Client: The site has a lone aromatic residue, a phenylalanine on a helix. The target is a DUF4404 family protein from Gammaproteobacteria, possibly just one domain of it, and the binder is a nanobody.

The target sequence is MSEDKLRQELERLKEEAAKLPSDDAAGRARLDEVIKRVESKLAEDQDDDDEGLFDQLQESVSHFEAEHPRATAILNDIMVTLSNMGI

The starting nanobody is QVQLQESGGGLVAAGGSLRLSCAASGNVDSIILTGWYRQAPGKERELVASIDNDGSIKYADSVKGRFTISRDNAKNTVYLAMASLKPEDTAVYYCAATALEPSSSGTGLLLLKRYWGQGTQVTVSS

Modelled complex:
């Protein structure tokens, strides 16, 4: 199911966030914010504002694509899964 | 870059029908998914229907059996045929296309980008 796939992708993203260098606070903050918003969506919170979640992910990808190909790939996977969920 | 133009909206009586069109131009070969969304006053935008490159189709529960999405590849146009329209279908309808585009950083990665049309108003009178 799309929710199970999203949970797996989110777990992979958390693992990649933990691998960021300790001096990359901006990168960690970006991934933490994405993780928080995706987790909120998974909690089936119908009142959660998902407007702009896809755009936020797209923006995060542009920050990571040159130096963090694994994080970039996971973010793309999450964006595909969210699109399939109608987001 | 992809550009989307919706057309076909208007005023129709309840029980009536409309057909929306979404014409794509620009780098249309990069598109992997096209969908129709709608936003009613005071509500969040919601997915109505989508069609991907493989022809897989999804519908919102609220429109199943009444709306049909289809694609004409020769015209690069996606359609939403709306039948048995209800006043609650009143909204601005937006076309969105998701494309896979090469990264500008030269890494060889393909990145997802979403493009939106300007919207077309559908009003269903009781």
């Amino acid at each position: 199911m799309s929710e199970d796939k999203l949970r797996q992708e989110l777990e992979r993203l958390k693992e990649e966030a933990a691998k960021l260098p300790s001096d990359d606070a901006a990168g960690r903050a970006r991934l933490d914010e994405v993780i928080k918003r995706v987790e909120s969506k998974l909690a089936e919170d119908q009142d959660d504002d998902d407007e702009g979640l896809f755009d936020q992910l797209q923006e995060s990808v542009s920050h990571f694509e040159a130096e963090h190909p694994r994080a970039t790939a996971i973010l793309n996977d999450i964006m595909v899964t969210l699109s399939n969920m109608g987001i | 870059q992809v550009q989307l133009q919706e057309s076909g909206g208007g005023l129709v009586a309840a029980g009536g029908s409309l057909r929306l069109s979404c014409a794509a131009s620009g780098n249309v070969d990069s598109i992997i998914l096209t969908g129709w969304y709608r936003q009613a006053p005071g509500k969040e935008r919601e997915l109505v229907a989508s069609i991907d490159n493989d022809g897989s189709i999804k519908y919102a529960d609220s429109v199943k059996g009444r709306f049909t999405i289809s694609r004409d590849n020769a015209k690069n146009t996606v359609y939403l045929a709306m039948a048995s329209l209800k006043p609650e279908d009143t909204a601005v309808y937006y076309c969105a296309a998701t494309a896979l585009e090469p990264s500008s950083s030269g890494t060889g990665l393909l990145l997802l980008k979403r493009y939106w049309g300007q919207g077309t108003q559908v009003t269903v009178s009781s």

Consultant: That is the target's Phe54, numbering sequentially along each chain rather than by an antibody scheme. Every structure and outcome here is computed, not measured. Substitutions are always in the binder, and each mutant is compared with the working design, the best so far.

Client: In CDR3, Lys113 rests against the target's Gln58. Briefly, what does p.Lys113Arg do to binding?

Consultant: It has no appreciable predicted effect, so lysine stays. Arginine only grazes Gln58, while binder Leu112 gains a backbone hydrogen bond to target Asn76. The two long, positive side chains seem interchangeable here.

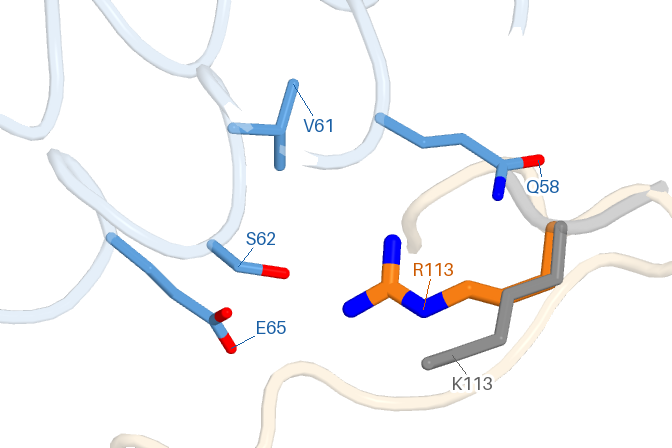
The substitution p.Lys113Arg near Gln58, Val61, Ser62 and Glu65, with the old side chain gray, the new one orange and target residues blue. Only one of the repeated predictions is pictured each time, with dashes for its possible hydrogen bonds; only those that persist from model to model count as bonds in the text.

Client: Thr98, also in CDR3, just brushes target Phe54 and Ser83. Is complex formation favoured or disfavoured by p.Thr98Asp?

Consultant: Strongly favoured in the prediction, and this becomes the working design. Aspartate hydrogen-bonds to Ser83, plausibly because its carboxylate is a good acceptor for a hydroxyl. Further along the loop, Ser104 gains hydrogen bonds to target Glu65, and Leu109 meets target Ala73.

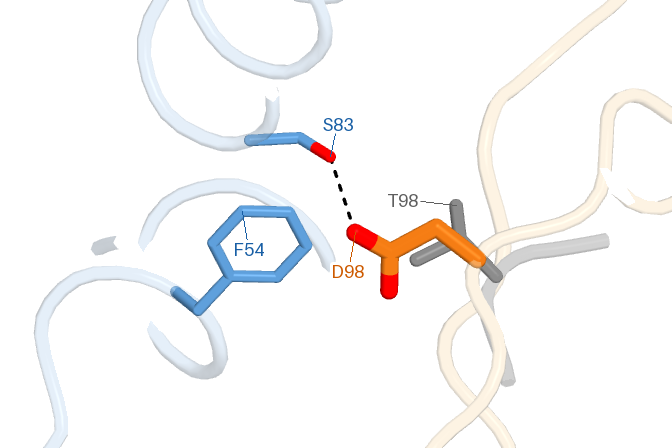
The substitution p.Thr98Asp beside target Phe54 and Ser83.

Client: Lys58 in CDR2 lies against target Met85 and Gly86, and Lys113 now hardly reaches target Gln58. Which binds more tightly, p.Lys58Asn + p.Lys113Ile or the working design?

Consultant: The working design is predicted to. Asn58 merely skims target Asn84, and Ile113 stays marginal. Losing lysine's reach may be the cost, though the two substitutions aren't separated.

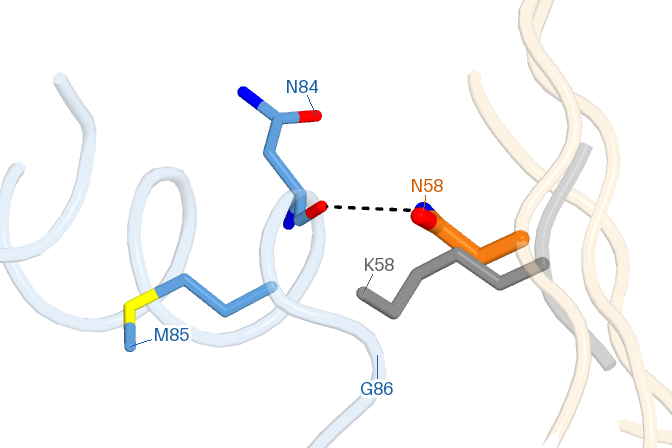
The substitution p.Lys58Asn near target Asn84, Met85 and Gly86.

Client: Ile32 in CDR1 has no consistent contact with the target. How would p.Ile32Asp change the interaction?

Consultant: It is expected to weaken it greatly, and no reliable complex emerges. The contacts don't explain this. Perhaps isoleucine supports the binder's loops in a way a charged residue cannot.

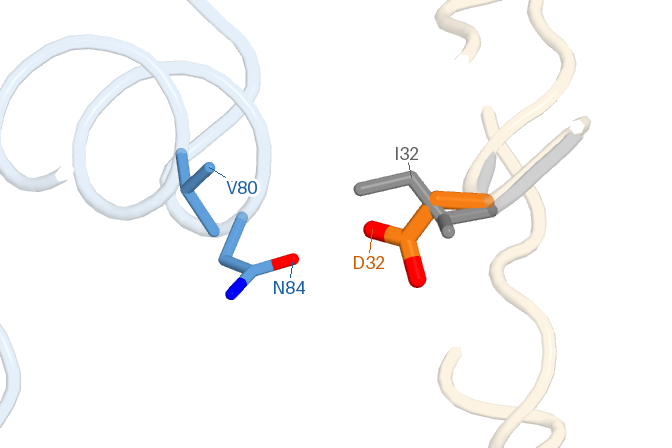
The p.Ile32Asp mutant laid onto the earlier design's pose, near target Val80 and Asn84.

Client: Leu111 in CDR3 nestles among target Val61, Glu65, Thr72 and Asn76. Would you keep p.Leu111Thr or drop it?

Consultant: Drop it; predicted binding suffers badly, and the binder's placement becomes uncertain. Threonine is shorter and more polar, so it probably cannot fill the space between those helical residues.

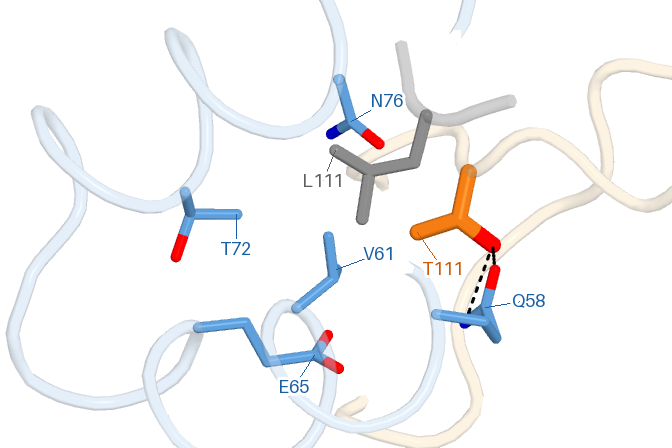
The substitution p.Leu111Thr among target Gln58, Val61, Glu65, Thr72 and Asn76.

Client: Nearby Leu109 covers target Thr72 and Ala73. Would p.Leu109Arg strengthen the binder's grip?

Consultant: No, the modelled grip weakens, so leucine stays. Arginine holds on to Ala73 but loses Thr72. That small, uncharged patch likely prefers a nonpolar partner.

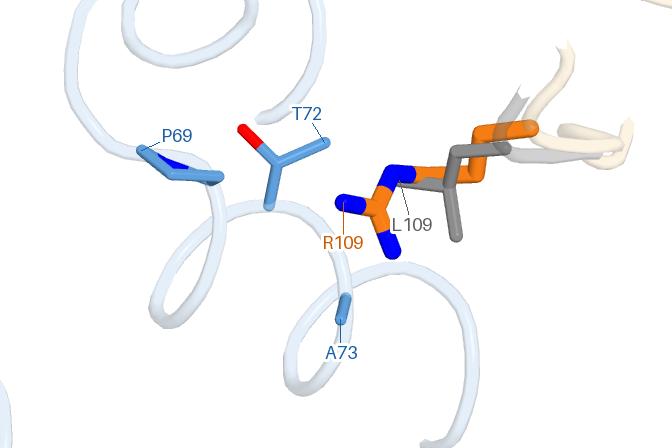
The substitution p.Leu109Arg beside target Pro69, Thr72 and Ala73.

Client: Back to Leu111, between target Val61, Glu65, Thr72 and Asn76. What does p.Leu111Ser do to binding?

Consultant: It severely impairs predicted binding, with no trustworthy arrangement of the pair. Serine offers even less nonpolar surface than threonine, which suggests the same shortfall.

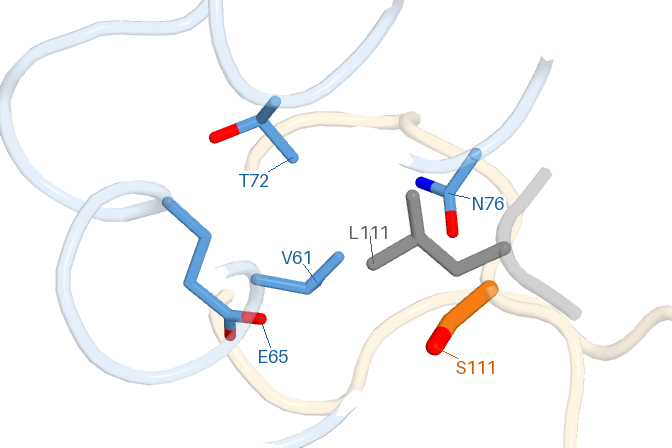
The substitution p.Leu111Ser among target Val61, Glu65, Thr72 and Asn76.

Client: Leu33 in CDR1 grazes target Ser83 and Asn84, Ser105 in CDR3 leans on target Glu65, and Leu109 covers target Thr72 and Ala73. Does p.Leu33His + p.Ser105Ala + p.Leu109Met favour the complex?

Consultant: Yes, by the prediction, and all three carry forward. His33 hydrogen-bonds to Ser83's backbone. Ala105 touches Glu65 and target Ala66, and its backbone hydrogen-bonds to Glu65. Flexible, nonpolar Met109 extends its coverage to target Pro69. Binder Lys58 also bonds to Asn84's backbone. Any of these could help, so none takes sole credit.

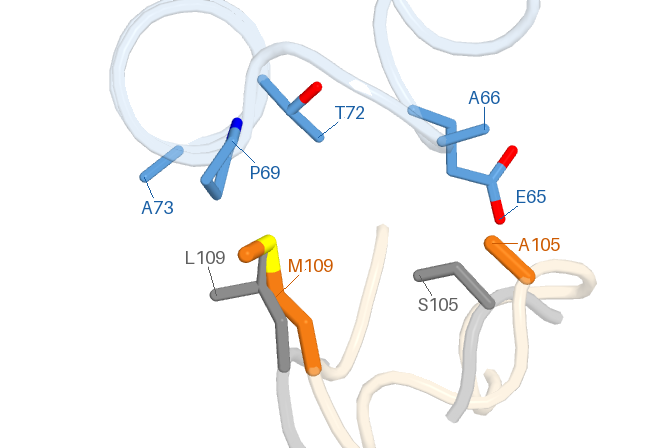
The substitutions p.Leu109Met and p.Ser105Ala near target Glu65, Ala66, Pro69, Thr72 and Ala73.

Client: Arg114 in CDR3 lies against target Phe54 and hydrogen-bonds to the backbone of Ile87, the target's last residue. Which holds tighter, p.Arg114Thr or the working design?

Consultant: The working design, by a wide predicted margin; the mutant finds no convincing position. Threonine is probably too short to span an aromatic ring and the chain's end as arginine does.

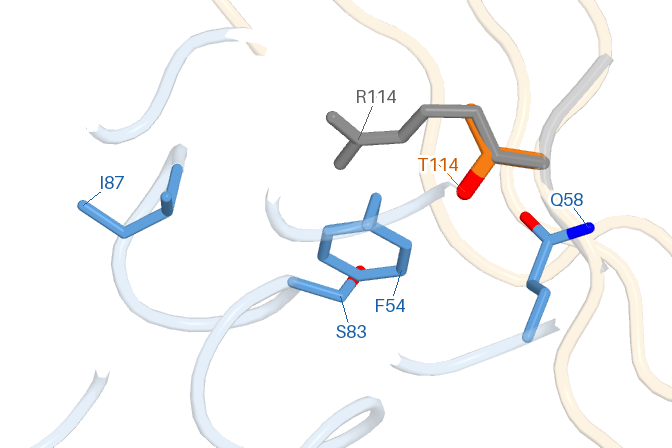
The p.Arg114Thr mutant laid onto the earlier design's pose, near target Phe54, Gln58, Ser83 and Ile87.

Client: Ser104 hydrogen-bonds to target Glu65 through both backbone and side chain. How would p.Ser104Val change the interaction?

Consultant: It likely wouldn't change the predicted binding, and serine stays. Valine retains the backbone bond, which suggests the hydroxyl is dispensable.

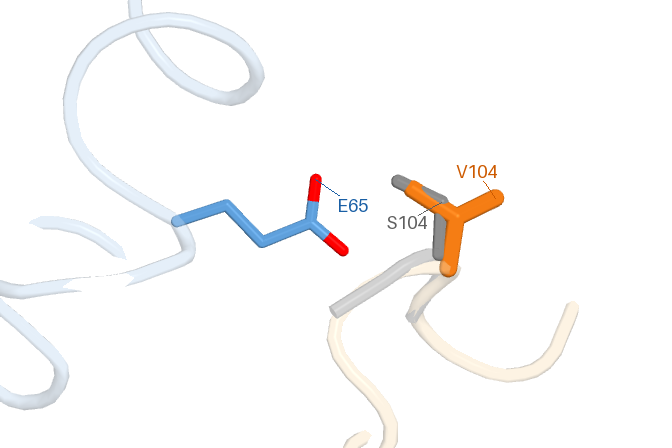
The substitution p.Ser104Val beside target Glu65.

Client: Asp98 hydrogen-bonds to target Ser83, while Arg114 links target Phe54 and Ile87. Keep or drop p.Asp98His + p.Arg114Ile?

Consultant: Drop it; computed binding falls sharply. His98 still bonds to Ser83 and presses against it. Ile114 touches Phe54 and target Gln58 but cannot bond to Ile87. That loss would fit the threonine result, although histidine may share the blame.

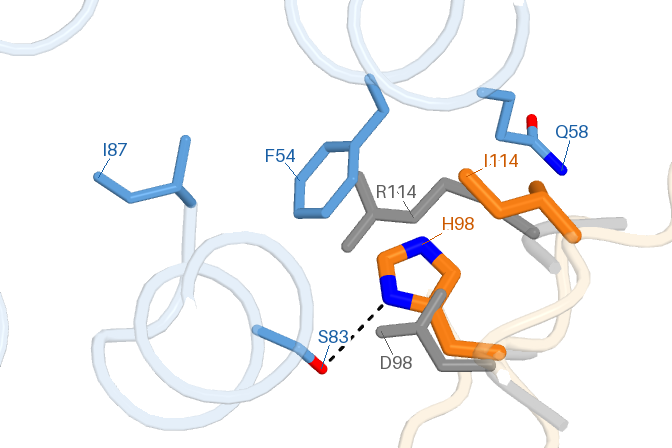
The substitutions p.Arg114Ile and p.Asp98His near target Phe54, Gln58, Ser83 and Ile87.

Client: In the current working design, Leu111 contacts target Val61, Glu65 and Asn76. Would p.Leu111Ser strengthen the grip in this background?

Consultant: No, it is predicted to loosen it greatly again. Serine hydrogen-bonds to Asn76 but leaves Val61 and Glu65. Binder residues 104 and 112 lose their backbone bonds to Glu65 and Asn76, and Met109 slips off target Pro69. Leucine apparently seats the surrounding loop.

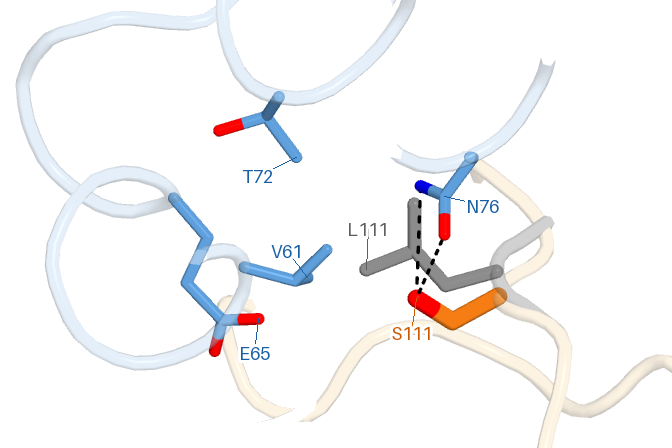
The substitution p.Leu111Ser with target Val61, Glu65, Thr72 and Asn76.

Client: Leu112 sits against target Phe54, Met79 and Val80, its backbone bonded to target Asn76, and Asp98 bonds to target Ser83. In short, what does p.Asp98Tyr + p.Leu112Glu do?

Consultant: It heavily impairs modelled binding and leaves no dependable structure. Burying a carboxylate in that greasy patch would be costly, and tyrosine may crowd Ser83, but their effects can't be told apart.

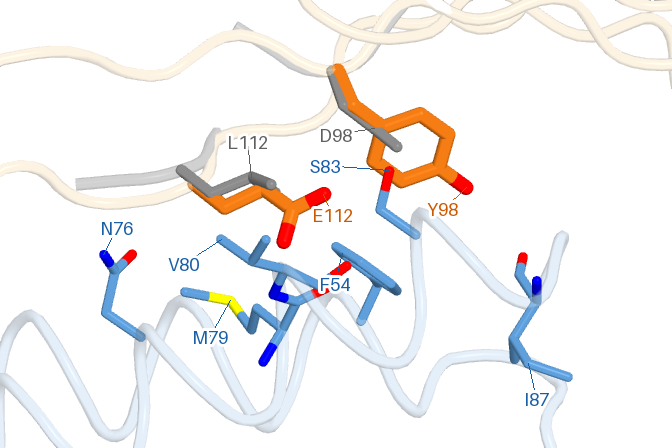
The p.Asp98Tyr + p.Leu112Glu mutant laid onto the earlier design's pose, near target Phe54, Asn76, Met79, Val80, Ser83 and Ile87.

Client: With Leu111 still against target Val61, Glu65 and Asn76, is the complex favoured or disfavoured by p.Leu111Ala?

Consultant: Strongly disfavoured in the prediction. Alanine scarcely reaches Asn76, and the same neighbouring contacts vanish as with serine. Binder Arg45 gains a salt bridge to target Glu51, and Asp98 nestles against target Ser83, without making up the loss. Since alanine is nonpolar, missing bulk looks like the common problem.

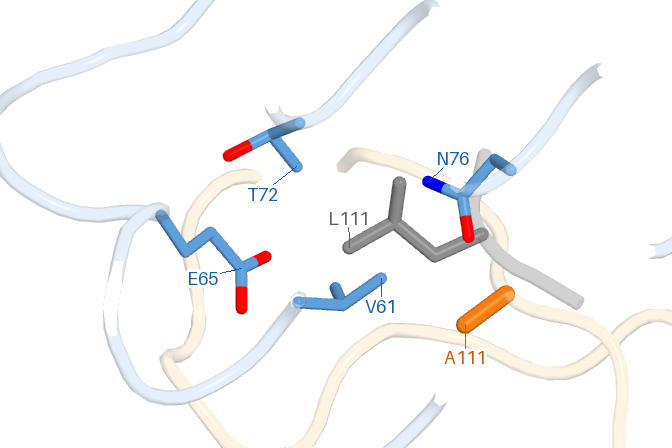
The substitution p.Leu111Ala among target Val61, Glu65, Thr72 and Asn76.

Client: Leu100 in CDR3 only skims target Val80. Which binds more tightly, p.Leu100Phe or the working design?

Consultant: The mutant is predicted to, and it becomes the working design. The larger ring settles onto Val80, probably closing a hydrophobic gap, and Asp98 rests against target Ser83. This comes despite Ala105 losing its backbone bond to target Glu65, Met109 leaving target Ala73, and binder Glu44 approaching the like-charged target Glu51.

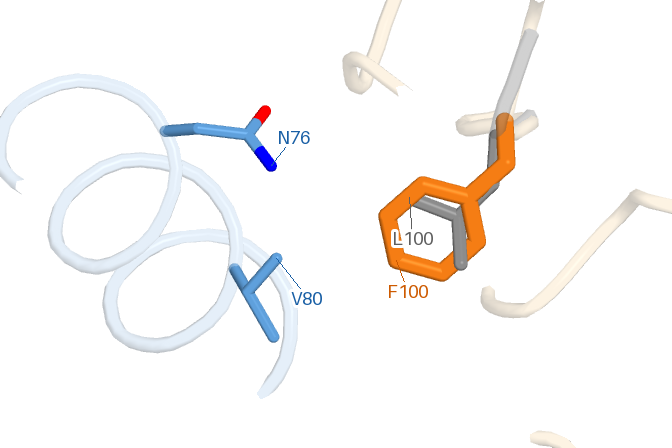
The substitution p.Leu100Phe near target Asn76 and Val80.

Client: Asp98 touches and bonds to target Ser83, and Ser103 and Ser104 both hydrogen-bond to target Glu65. How would p.Asp98Val + p.Ser103Asn + p.Ser104His alter the interaction?

Consultant: It is expected to weaken it markedly. Val98 trades Ser83 for target Phe54, Asn103 hardly meets Glu65, and His104 bonds to Glu65 only by its side chain. Binder Tyr37, Lys58 and Phe100 also lose contacts with target Ile87, Met85 and Val80, respectively. Polar anchoring seems to suffer at both sites, with no single culprit isolated.

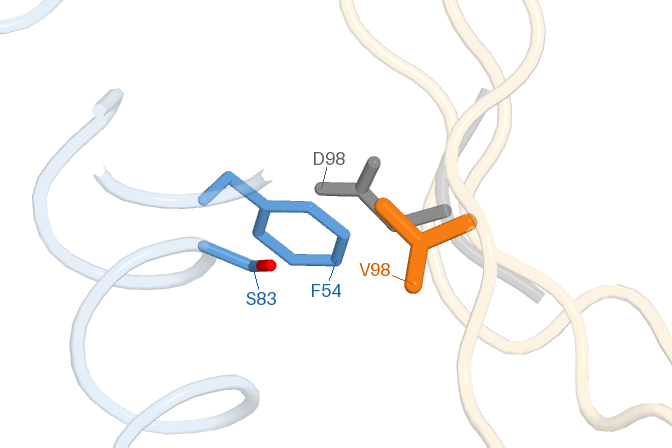
The substitution p.Asp98Val beside target Phe54 and Ser83.

Client: Asp52 in CDR2 has no lasting target contact, while Ser104 has its backbone and side-chain bonds to target Glu65. Would you keep p.Asp52Thr + p.Ser104Arg?

Consultant: Keep it as the working design; predicted binding improves. Thr52 rests against target Asn84, and binder Ser50 bonds to the backbone of target Gly86, though Lys58 leaves target Met85. Arg104 retains just the backbone bond to Glu65, with no salt bridge. A more positive binder may suit this acidic target, but neither substitution is seen alone.

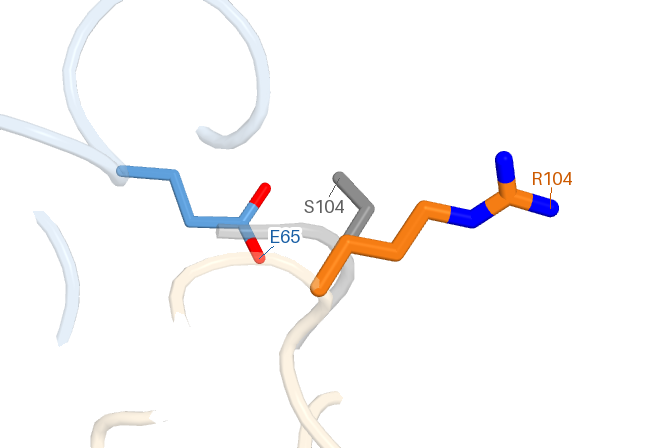
The substitution p.Ser104Arg beside target Glu65.

Client: Lys58 now touches target Gly86 and forms a salt bridge with target Asp47. Ala105 lies against target Glu65, bonding to it by its backbone. Would p.Lys58Glu + p.Ala105His tighten the grip?

Consultant: No, the computed grip is much weaker, and the binding arrangement is unclear. Glutamate would turn attraction to Asp47 into repulsion, and histidine may crowd Glu65. Either could be responsible.

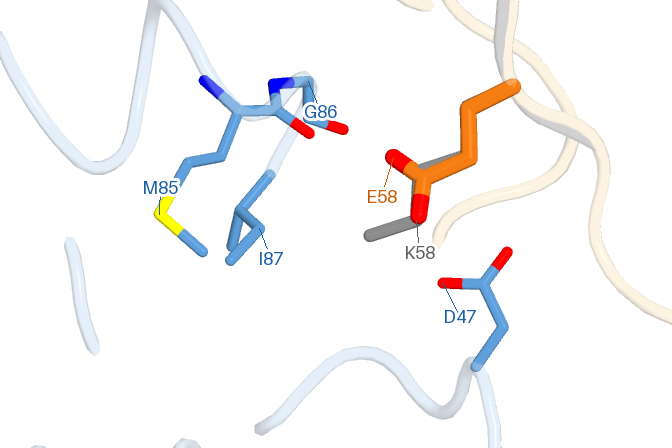
The p.Lys58Glu mutant laid onto the earlier design's pose, near target Asp47, Met85, Gly86 and Ile87.

Client: Ile32 now contacts target Ser83, Phe100 covers target Val80, and Arg114 engages target Phe54, Gln58 and Ile87. Briefly, what about p.Ile32Pro + p.Phe100Arg + p.Arg114Ile?

Consultant: Predicted binding is badly impaired, with no credible complex. Proline could distort CDR1, arginine puts charge against a nonpolar valine, and isoleucine lacks a side-chain donor for Ile87. Their shares are unknown.

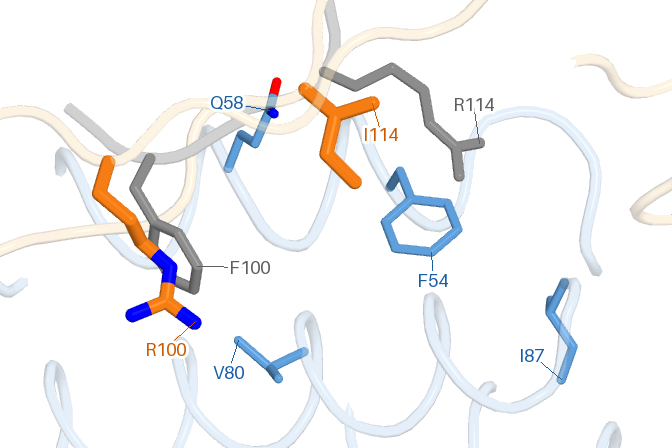
The substitutions p.Arg114Ile and p.Phe100Arg near target Phe54, Gln58, Val80 and Ile87.

Client: Which design is best overall?

Consultant: The one carrying p.Leu33His + p.Asp52Thr + p.Thr98Asp + p.Leu100Phe + p.Ser104Arg + p.Ser105Ala + p.Leu109Met. It is predicted to bind far better than the start, with a confidently modelled interface.

Its sequence is QVQLQESGGGLVAAGGSLRLSCAASGNVDSIIHTGWYRQAPGKERELVASITNDGSIKYADSVKGRFTISRDNAKNTVYLAMASLKPEDTAVYYCAADAFEPSRAGTGMLLLKRYWGQGTQVTVSS

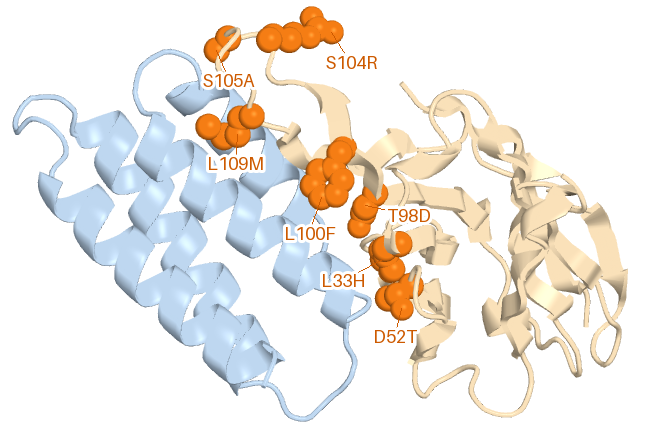
The whole final complex, target pale blue and binder pale orange, with side chains that differ from the start as orange spheres.

Client: So what does this target want from a binder?

Consultant: The predictions favour a CDR3 that lays sizeable nonpolar side chains along the target's helices: Leu111 against Val61, Glu65 and Asn76, Leu112 against Phe54, Met79 and Val80, Phe100 on Val80, and methionine or leucine at 109 over Thr72 and Ala73.

Around that core they favour polar anchors: Asp98 bonding to target Ser83, Arg114 spanning target Phe54 and Ile87, and binder residues 103 to 105 holding target Glu65, largely through backbone. Lys58 facing target Asp47, and His33 and Thr52 near target Ser83 and Asn84, also fit, though their support comes only from combined substitutions. Binder positions 104 and 113 tolerate some variation.

They argue against shrinking Leu111, replacing Arg114 with a short side chain, and placing aspartate at 32 or arginine at 109. Less certainly, avoid charges at 100 and 112 and an acid at 58.